# Nanobody recognition of a 4Fe-4S binding protein

Target, a 4Fe-4S binding protein from a Clostridiales bacterium: MTKRIKIFLYFPPEQTEKPLIHHLIKEYDLMINILQAEVKQGKRGKLTADFEGNDEALRNALTFLEGLGIKYKIFTKSIIWHEDKCIHCGACTAVCPSRALSMNPDDWSLSFNHDKCLLCELCIPACPVNAIDKDFSQ

Starting nanobody, numbered sequentially: QVQLVQSGGGLVQAGGSLRLSCAASVRVSSIDAMGWYRQAPGKQRELVADIFSNGKLRYADSGKGRFTISRDNAKNTVYLQMNRLKPEDTAVYYCHAYDSSRPSPDAWGQGTQVTVSS

Predicted complex (target, then binder):
Amino acid sequence: MTKRIKIFLYFPPEQTEKPLIHHLIKEYDLMINILQAEVKQGKRGKLTADFEGNDEALRNALTFLEGLGIKYKIFTKSIIWHEDKCIHCGACTAVCPSRALSMNPDDWSLSFNHDKCLLCELCIPACPVNAIDKDFSQ
Amino acid sequence: QVQLVQSGGGLVQAGGSLRLSCAASVRVSSIDAMGWYRQAPGKQRELVADIFSNGKLRYADSGKGRFTISRDNAKNTVYLQMNRLKPEDTAVYYCHAYDSSRPSPDAWGQGTQVTVSS
């Protein structure tokens, strides 16, 4: 059974110059979609991605990361945008690092792309009308 | 590139034991992960077991409790002890090393056949 998890990876400096993602895809039959990356040579790296695969493939990938000393967090909650409360002010777009929240240039309405969302929750306190919340269903 | 020399393998009856060996051209303690994958006919290659440079071990469910991986740093060799072998363990077993200090970190042995007769 195929599952998709959203995961944050925190790389030690010695791992930032290596084809880790290639190894995971090739050897564990994972679909990996990179959502955000901050990688500077010789510094700690950060990556947010979706991993998709069966339970064993996901477990093997996570244990491999642990063995290499790569810390990770699996995101277990989601963000909900209440369009009916939104005033389209754009305040949340200023703090959204992945541009999952963005303004449509044609009519200046807010849009929210769930697939780009990093689940960082920075947008929640940024909204002046409290139109953005955590979704307790996940 | 890390060079890997495999030994061991062969034909064994169900319930029997085999030990696979894999010698590396560099210090095994400095290789990030080293161990074994296997591929049965018509199947995808799968992890069997590996050992990380920090000493942590990883075992696939299929061999957990029956297989033991170990490392001899003096001989630059990793061993896979396989006990209570079953016909479904029949596969080509590949030694694998992941050495992140190299531009191409993955290295593979040439494979050894393990055949378990019923």

All structures and outcomes here come from computed predictions of the interface, not from binding measurements.

## Arg58 to leucine

The first candidate put leucine in place of Arg58 in the nanobody's CDR2, and the modelled interface deteriorated. Arginine had hydrogen-bonded to target Tyr28, Thr63 and the Asn60 backbone while lying against Phe64. Leucine's side chain cannot form such bonds, and no reliable complex emerged. The starting design remained the template.

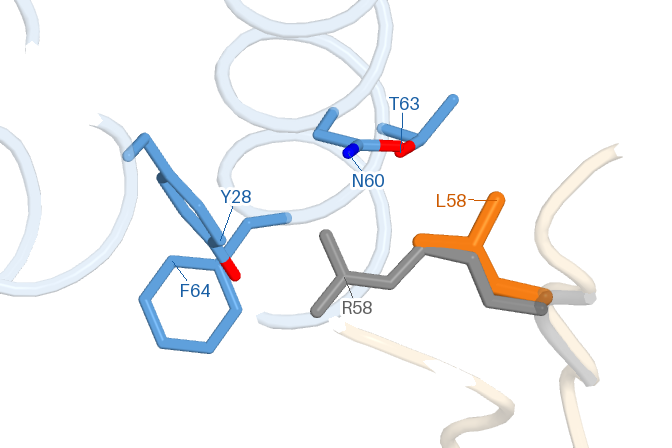
Leucine (orange) in place of Arg58 (gray), overlaid on the template's pose near target Tyr28, Asn60, Thr63 and Phe64 (blue). The close-ups each come from a single predicted structure, whose polar contacts are dashed; the text counts only contacts that most of the models share.

## Asp32 to asparagine

Asparagine in place of Asp32, in CDR1, was predicted to be beneficial. Both residues rested on target Leu68, where a neutral amide may have been easier to accommodate. Framework Tyr37 also gained a hydrogen bond to target His23 and packing against Glu27 and Tyr28, while binder Ser100 left target Lys18. This candidate became the template.

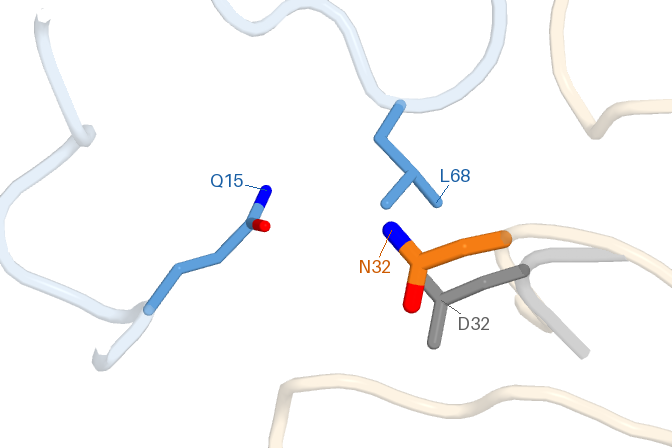
Asparagine in place of Asp32, with target Gln15 and Leu68.

## Arg58 to leucine alongside Asn32

On this template, leucine in place of Arg58 underperformed in silico. Arginine's hydrogen bonds to target Tyr28 and Asn60 disappeared, and the nanobody docked differently, with Leu58 against target Leu118. The substitution was dropped.

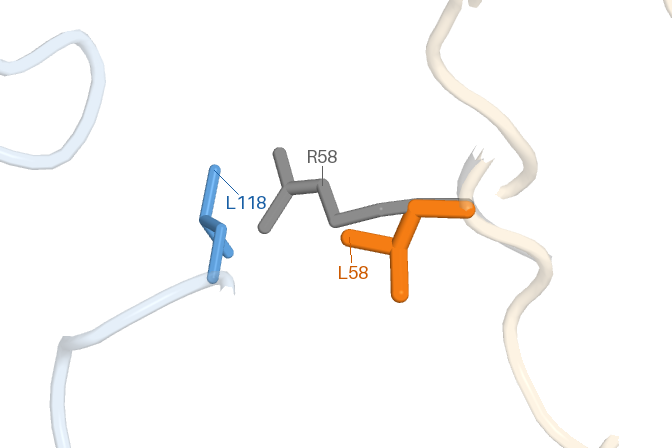
Leucine in place of Arg58 near target Leu118, with the template overlaid on the new pose.

## Phe52 to leucine, Arg58 to aspartate, Ser100 to asparagine

Leucine in place of Phe52, aspartate in place of Arg58 and asparagine in place of Ser100 produced a large predicted loss. In CDR2, Phe52 had covered target Phe64, Gly67 and Leu68, while CDR3's Ser100 had touched target Gln15. The candidate removed an aromatic ring and reversed a charge at once, and could not be placed reliably. The template stood.

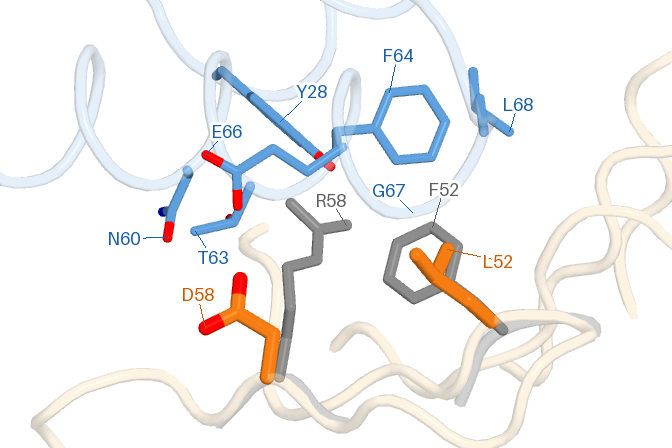
Aspartate in place of Arg58 and leucine in place of Phe52, overlaid on the template's pose near target Tyr28, Asn60, Phe64 and Leu68.

## Phe52 to isoleucine, Arg58 to tyrosine, Ser100 to asparagine

With isoleucine in place of Phe52, tyrosine in place of Arg58 and asparagine in place of Ser100, the modelled interaction became much weaker. No dependable binding mode remained. Disturbing both CDR2 residues that met target Phe64 was a plausible cause, although no substitution was isolated. None was kept.

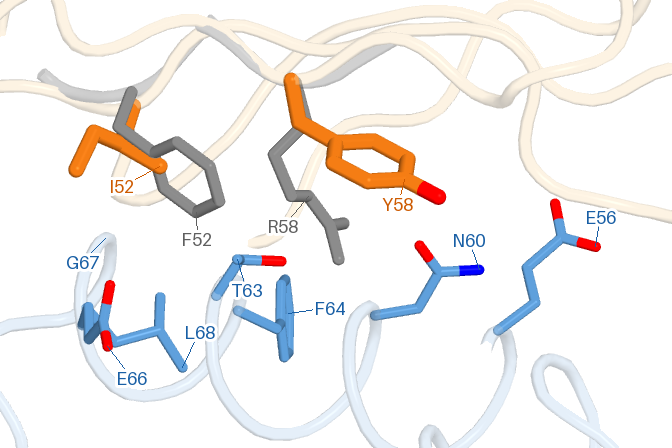
Tyrosine in place of Arg58 and isoleucine in place of Phe52, overlaid on the template's pose near target Asn60, Thr63, Phe64 and Leu68.

## Ala33 to glycine, Phe52 to tyrosine, Ser100 to isoleucine

Glycine in place of Ala33, tyrosine in place of Phe52 and isoleucine in place of Ser100 were together predicted to be deleterious. The nanobody shifted, bringing Tyr52 against target Ile124 and Pro125. Ala33 had grazed target Phe64, but neither Gly33 nor Ile100 found a lasting partner. Retaining an aromatic ring had not secured the original pose, and the template was unchanged.

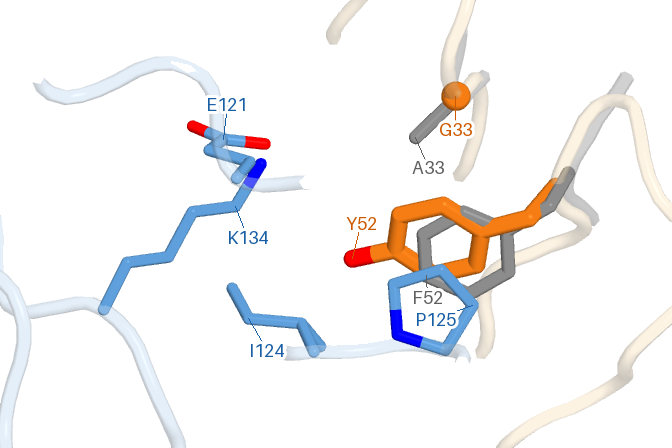
Tyrosine in place of Phe52 and glycine in place of Ala33 near target Ile124 and Pro125, with the template overlaid on the new pose.

## Asp106 to asparagine

Asparagine in place of Asp106, in CDR3, made the modelled interface deteriorate sharply. Aspartate had hydrogen-bonded to target His23, and the candidate yielded no credible complex. An amide can also bond to histidine, so the contacts alone did not explain the loss. Asp106 stayed.

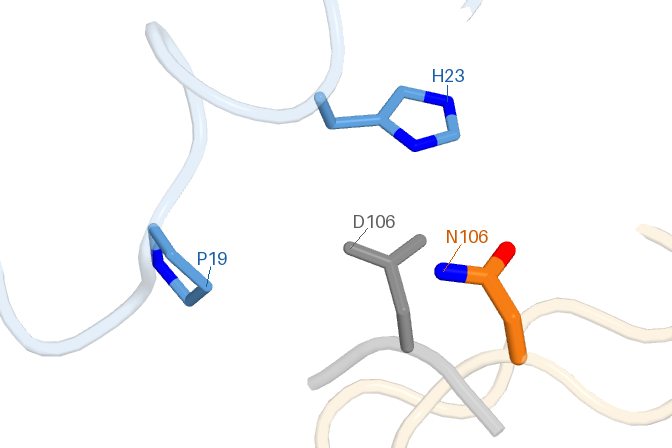
Asparagine in place of Asp106, with target Pro19 and His23.

## Asn32 to proline, Phe52 to lysine, Tyr98 to phenylalanine

A candidate with proline in place of Asn32, lysine in place of Phe52 and phenylalanine in place of Tyr98 greatly underperformed in silico. CDR3's Tyr98 had lain against target Phe64 and Leu68 and hydrogen-bonded to the Leu20 backbone. Losing its hydroxyl, constraining CDR1 or bringing charge to a nonpolar patch could each have contributed. No reliable pose was found, and the candidate was discarded.

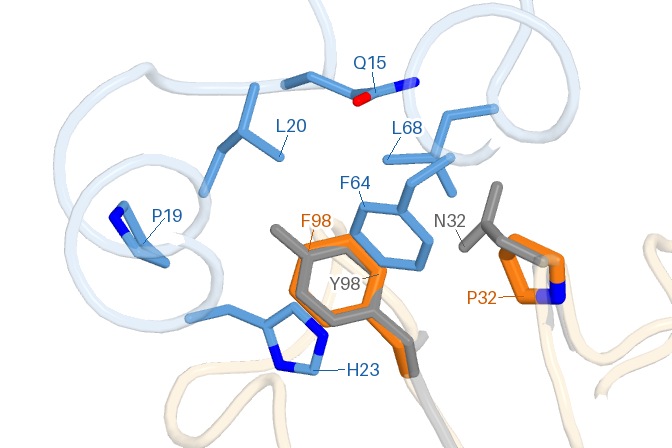
Phenylalanine in place of Tyr98 and proline in place of Asn32, overlaid on the template's pose near target Leu20, Phe64 and Leu68.

## Asp50 to isoleucine, Arg58 to leucine, Asp106 to asparagine

With isoleucine in place of Asp50, leucine in place of Arg58 and asparagine in place of Asp106, the modelled interface improved. CDR2's Asp50 had lacked a consistent target partner, whereas Ile50 packed against target Phe64. Leu58 traded hydrogen bonds for packing on target Asn60 and Thr63, and Asn106 preserved the bond to His23. Framework Leu47 gained contact with target Tyr28 and Asn60.

Leu58 and Asn106 had each been unfavorable alone, suggesting that a more hydrophobic surface around Ile50 changed what the interface tolerated. Ile50 was never tested separately, however. All three entered the template.

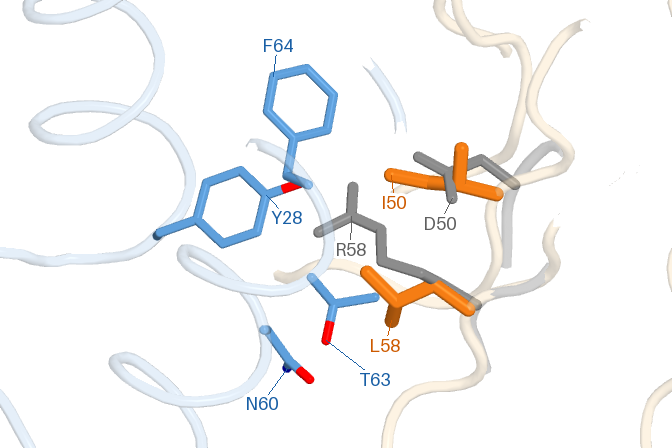
Leucine in place of Arg58 and isoleucine in place of Asp50, with target Tyr28, Asn60, Thr63 and Phe64.

## Asn32 to aspartate

Aspartate in place of Asn32 was predicted to be roughly neutral. Either residue touched target Leu68, so the amide's earlier advantage apparently depended on the surrounding interface. The template kept Asn32.

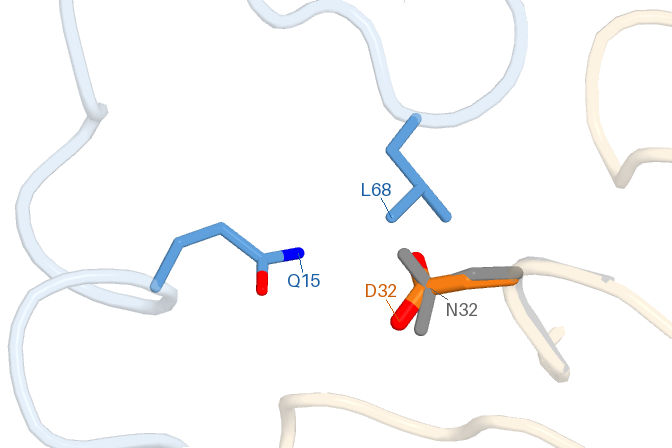
Aspartate in place of Asn32, with target Gln15 and Leu68.

## Phe52 to isoleucine

Isoleucine in place of Phe52 gave a large predicted loss. The ring had lain over target Phe64 and Gly67, and without it no convincing complex formed. Glycine leaves a shallow surface on a helix, which a flat ring probably covered better than a branched chain could. Phe52 was retained.

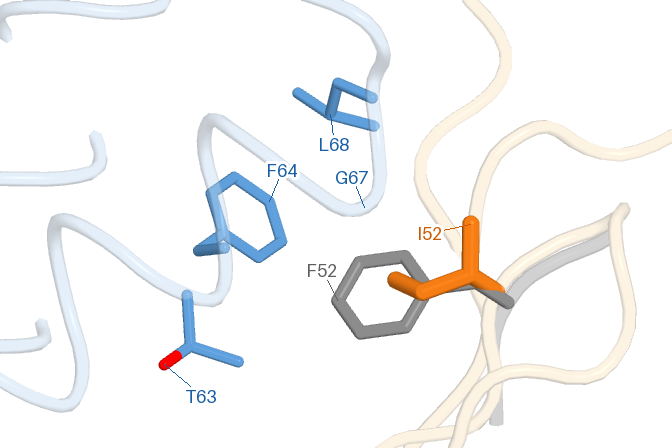
Isoleucine in place of Phe52, overlaid on the template's pose near target Phe64, Gly67 and Leu68.

## Asn32 to arginine, Leu58 to isoleucine, Pro105 to valine

Arginine in place of Asn32, isoleucine in place of Leu58 and valine in place of Pro105 made the modelled interaction far weaker. CDR3's Pro105 had rested on target Lys18 and Pro19, and may have helped shape its own loop. Bulk near target Leu68 or altered branching near Thr63 could also have mattered, but without a trustworthy pose the cause remained open. The template stood.

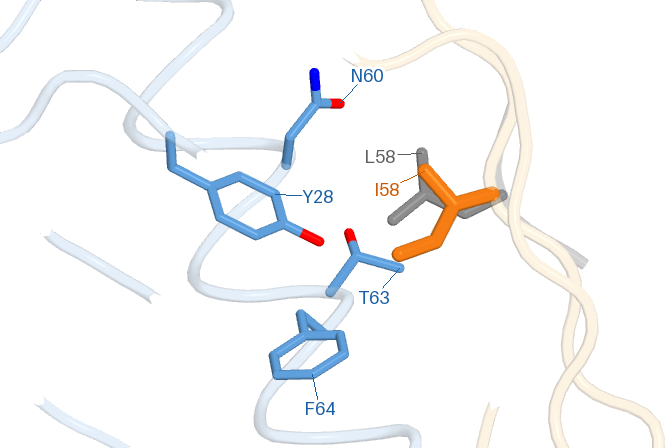
Isoleucine in place of Leu58, with target Tyr28, Asn60, Thr63 and Phe64.

## Asn32 to tryptophan, Ser100 to glutamine, Arg102 to aspartate

Tryptophan in place of Asn32, glutamine in place of Ser100 and aspartate in place of Arg102 were predicted to be strongly deleterious. Trp32 reached beyond target Leu68 to Glu14, Gln15 and Lys18, and the Gln100 and Asp102 backbones bonded to Lys18. However, hydrogen bonds to target Gln15 from positions 98 and 100 vanished, as did Tyr37's bond to target Tyr28. These losses only partly explained the result, but wider contact had not meant a better fit. The candidate was set aside.

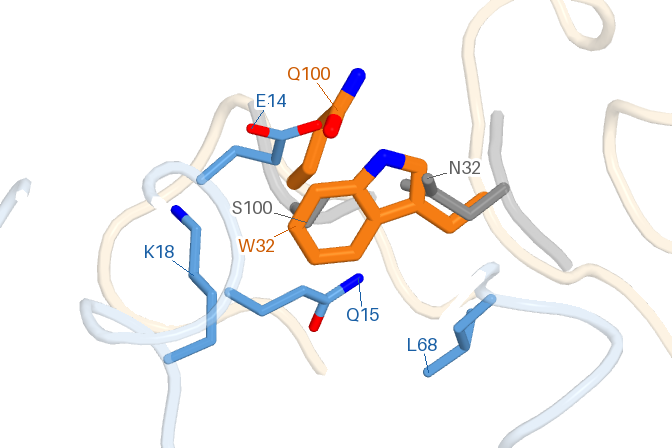
Tryptophan in place of Asn32 and glutamine in place of Ser100, with target Glu14, Gln15, Lys18 and Leu68.

## Ala33 to phenylalanine

With phenylalanine in place of Ala33, in CDR1, the modelled interface deteriorated severely. Alanine had only brushed target Phe64 and Leu68, and the larger residue left no reliable pose. The ring probably crowded a patch already occupied by binder Phe52 and Tyr98. Ala33 stayed.

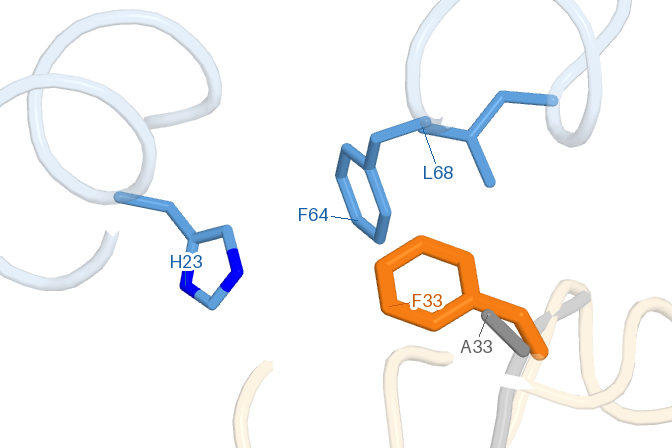
Phenylalanine in place of Ala33, overlaid on the template's pose near target His23, Phe64 and Leu68.

## Ser100 to proline

Proline in place of Ser100 underperformed in silico. Serine had hydrogen-bonded to target Gln15 and, through its backbone, to Lys18. Proline merely leaned on Gln15, and binder Asn32 lost contact with target Leu68. The rigid ring may have prevented the backbone from meeting Lys18. The substitution was not kept.

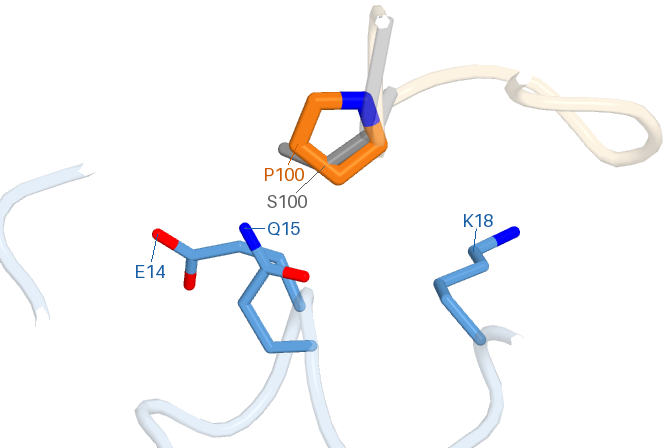
Proline in place of Ser100, with target Glu14, Gln15 and Lys18.

## Ser100 and its neighbor Tyr98: Tyr98 to arginine

Arginine in place of Tyr98 brought a large predicted loss. Tyrosine had combined packing on target Phe64 and Leu68 with a hydrogen bond to Gln15. A flexible, charged chain presumably suited that nonpolar patch poorly, and no credible complex resulted. The template kept Tyr98.

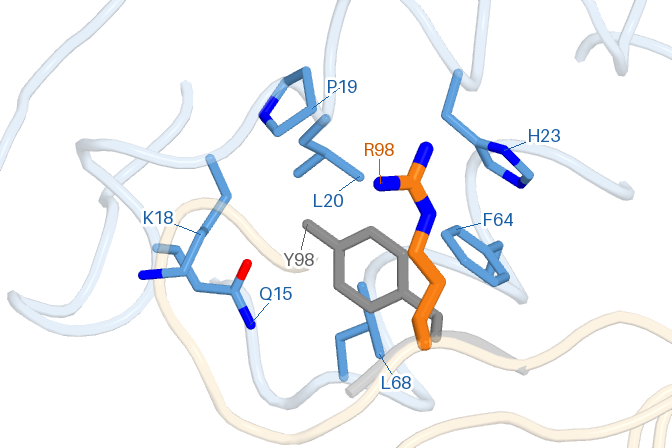
Arginine in place of Tyr98, overlaid on the template's pose near target Gln15, Phe64 and Leu68.

## Ser100 to leucine, Pro103 to lysine, Ser104 to aspartate

Leucine in place of Ser100, lysine in place of Pro103 and aspartate in place of Ser104 gave a predicted gain. Leu100 packed against target Gln15 and Lys18 while preserving the backbone bond to Lys18, and binder Arg102 added its own. This apparently offset the lost hydrogen bonds to Gln15 and Asn32's lost contact with target Leu68. Lys103 only grazed Lys18 and Asp104 had no regular target partner, like their predecessors, but either could have reshaped CDR3. All three were carried forward.

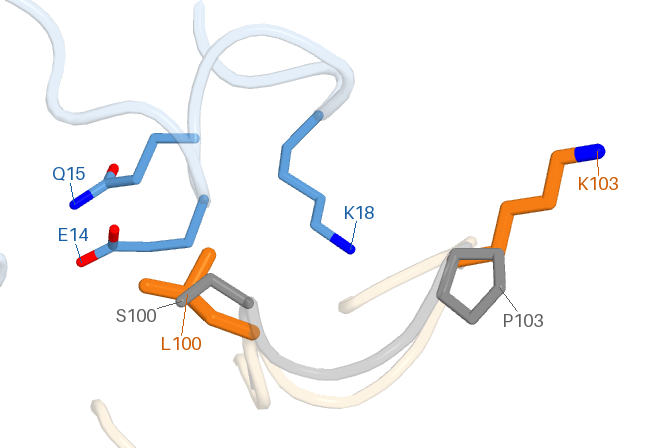
Leucine in place of Ser100 and lysine in place of Pro103, with target Glu14, Gln15 and Lys18.

## The resulting nanobody

That candidate was the best overall, carrying Asn32, Ile50, Leu58, Leu100, Lys103, Asp104 and Asn106. It far outperformed the starting design in silico, although its interface was predicted with only moderate confidence.

Final sequence: QVQLVQSGGGLVQAGGSLRLSCAASVRVSSINAMGWYRQAPGKQRELVAIIFSNGKLLYADSGKGRFTISRDNAKNTVYLQMNRLKPEDTAVYYCHAYDLSRKDPNAWGQGTQVTVSS

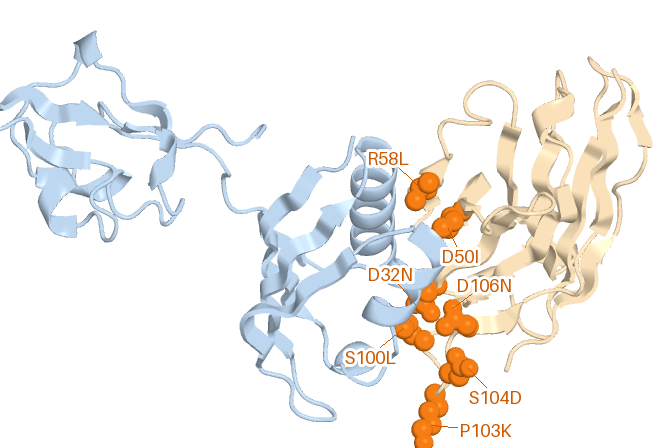
The final complex, with the target pale blue, the nanobody pale orange and the substituted side chains as orange spheres.

## What the predictions favor

The predictions favored covering the target's helical patch at Phe64, Gly67 and Leu68 with binder Phe52 and Tyr98, keeping Ala33 small. Beside them, aliphatic Ile50 and Leu58 suited target Phe64, Asn60 and Thr63, in combination with Asn106. Without Ile50, arginine was preferred at 58 and aspartate at 106.

Around this core, the models favored hydrogen bonds from binder Tyr37 to target His23 and Tyr28, and from position 106 to His23. Binder Arg45, Lys56 and Asp61 formed salt bridges with target Glu27, Glu66 and Arg59, respectively, though they were never varied. At target Lys18, the preferred CDR3 offered backbone hydrogen bonds and nonpolar packing from Leu100 and Pro105.

The clearest substitutions to avoid were isoleucine at 52, arginine at 98, phenylalanine at 33 and proline at 100. Large residues at 32 were also disfavored, though only tested in combinations, so a small polar side chain remained the safer predicted choice there.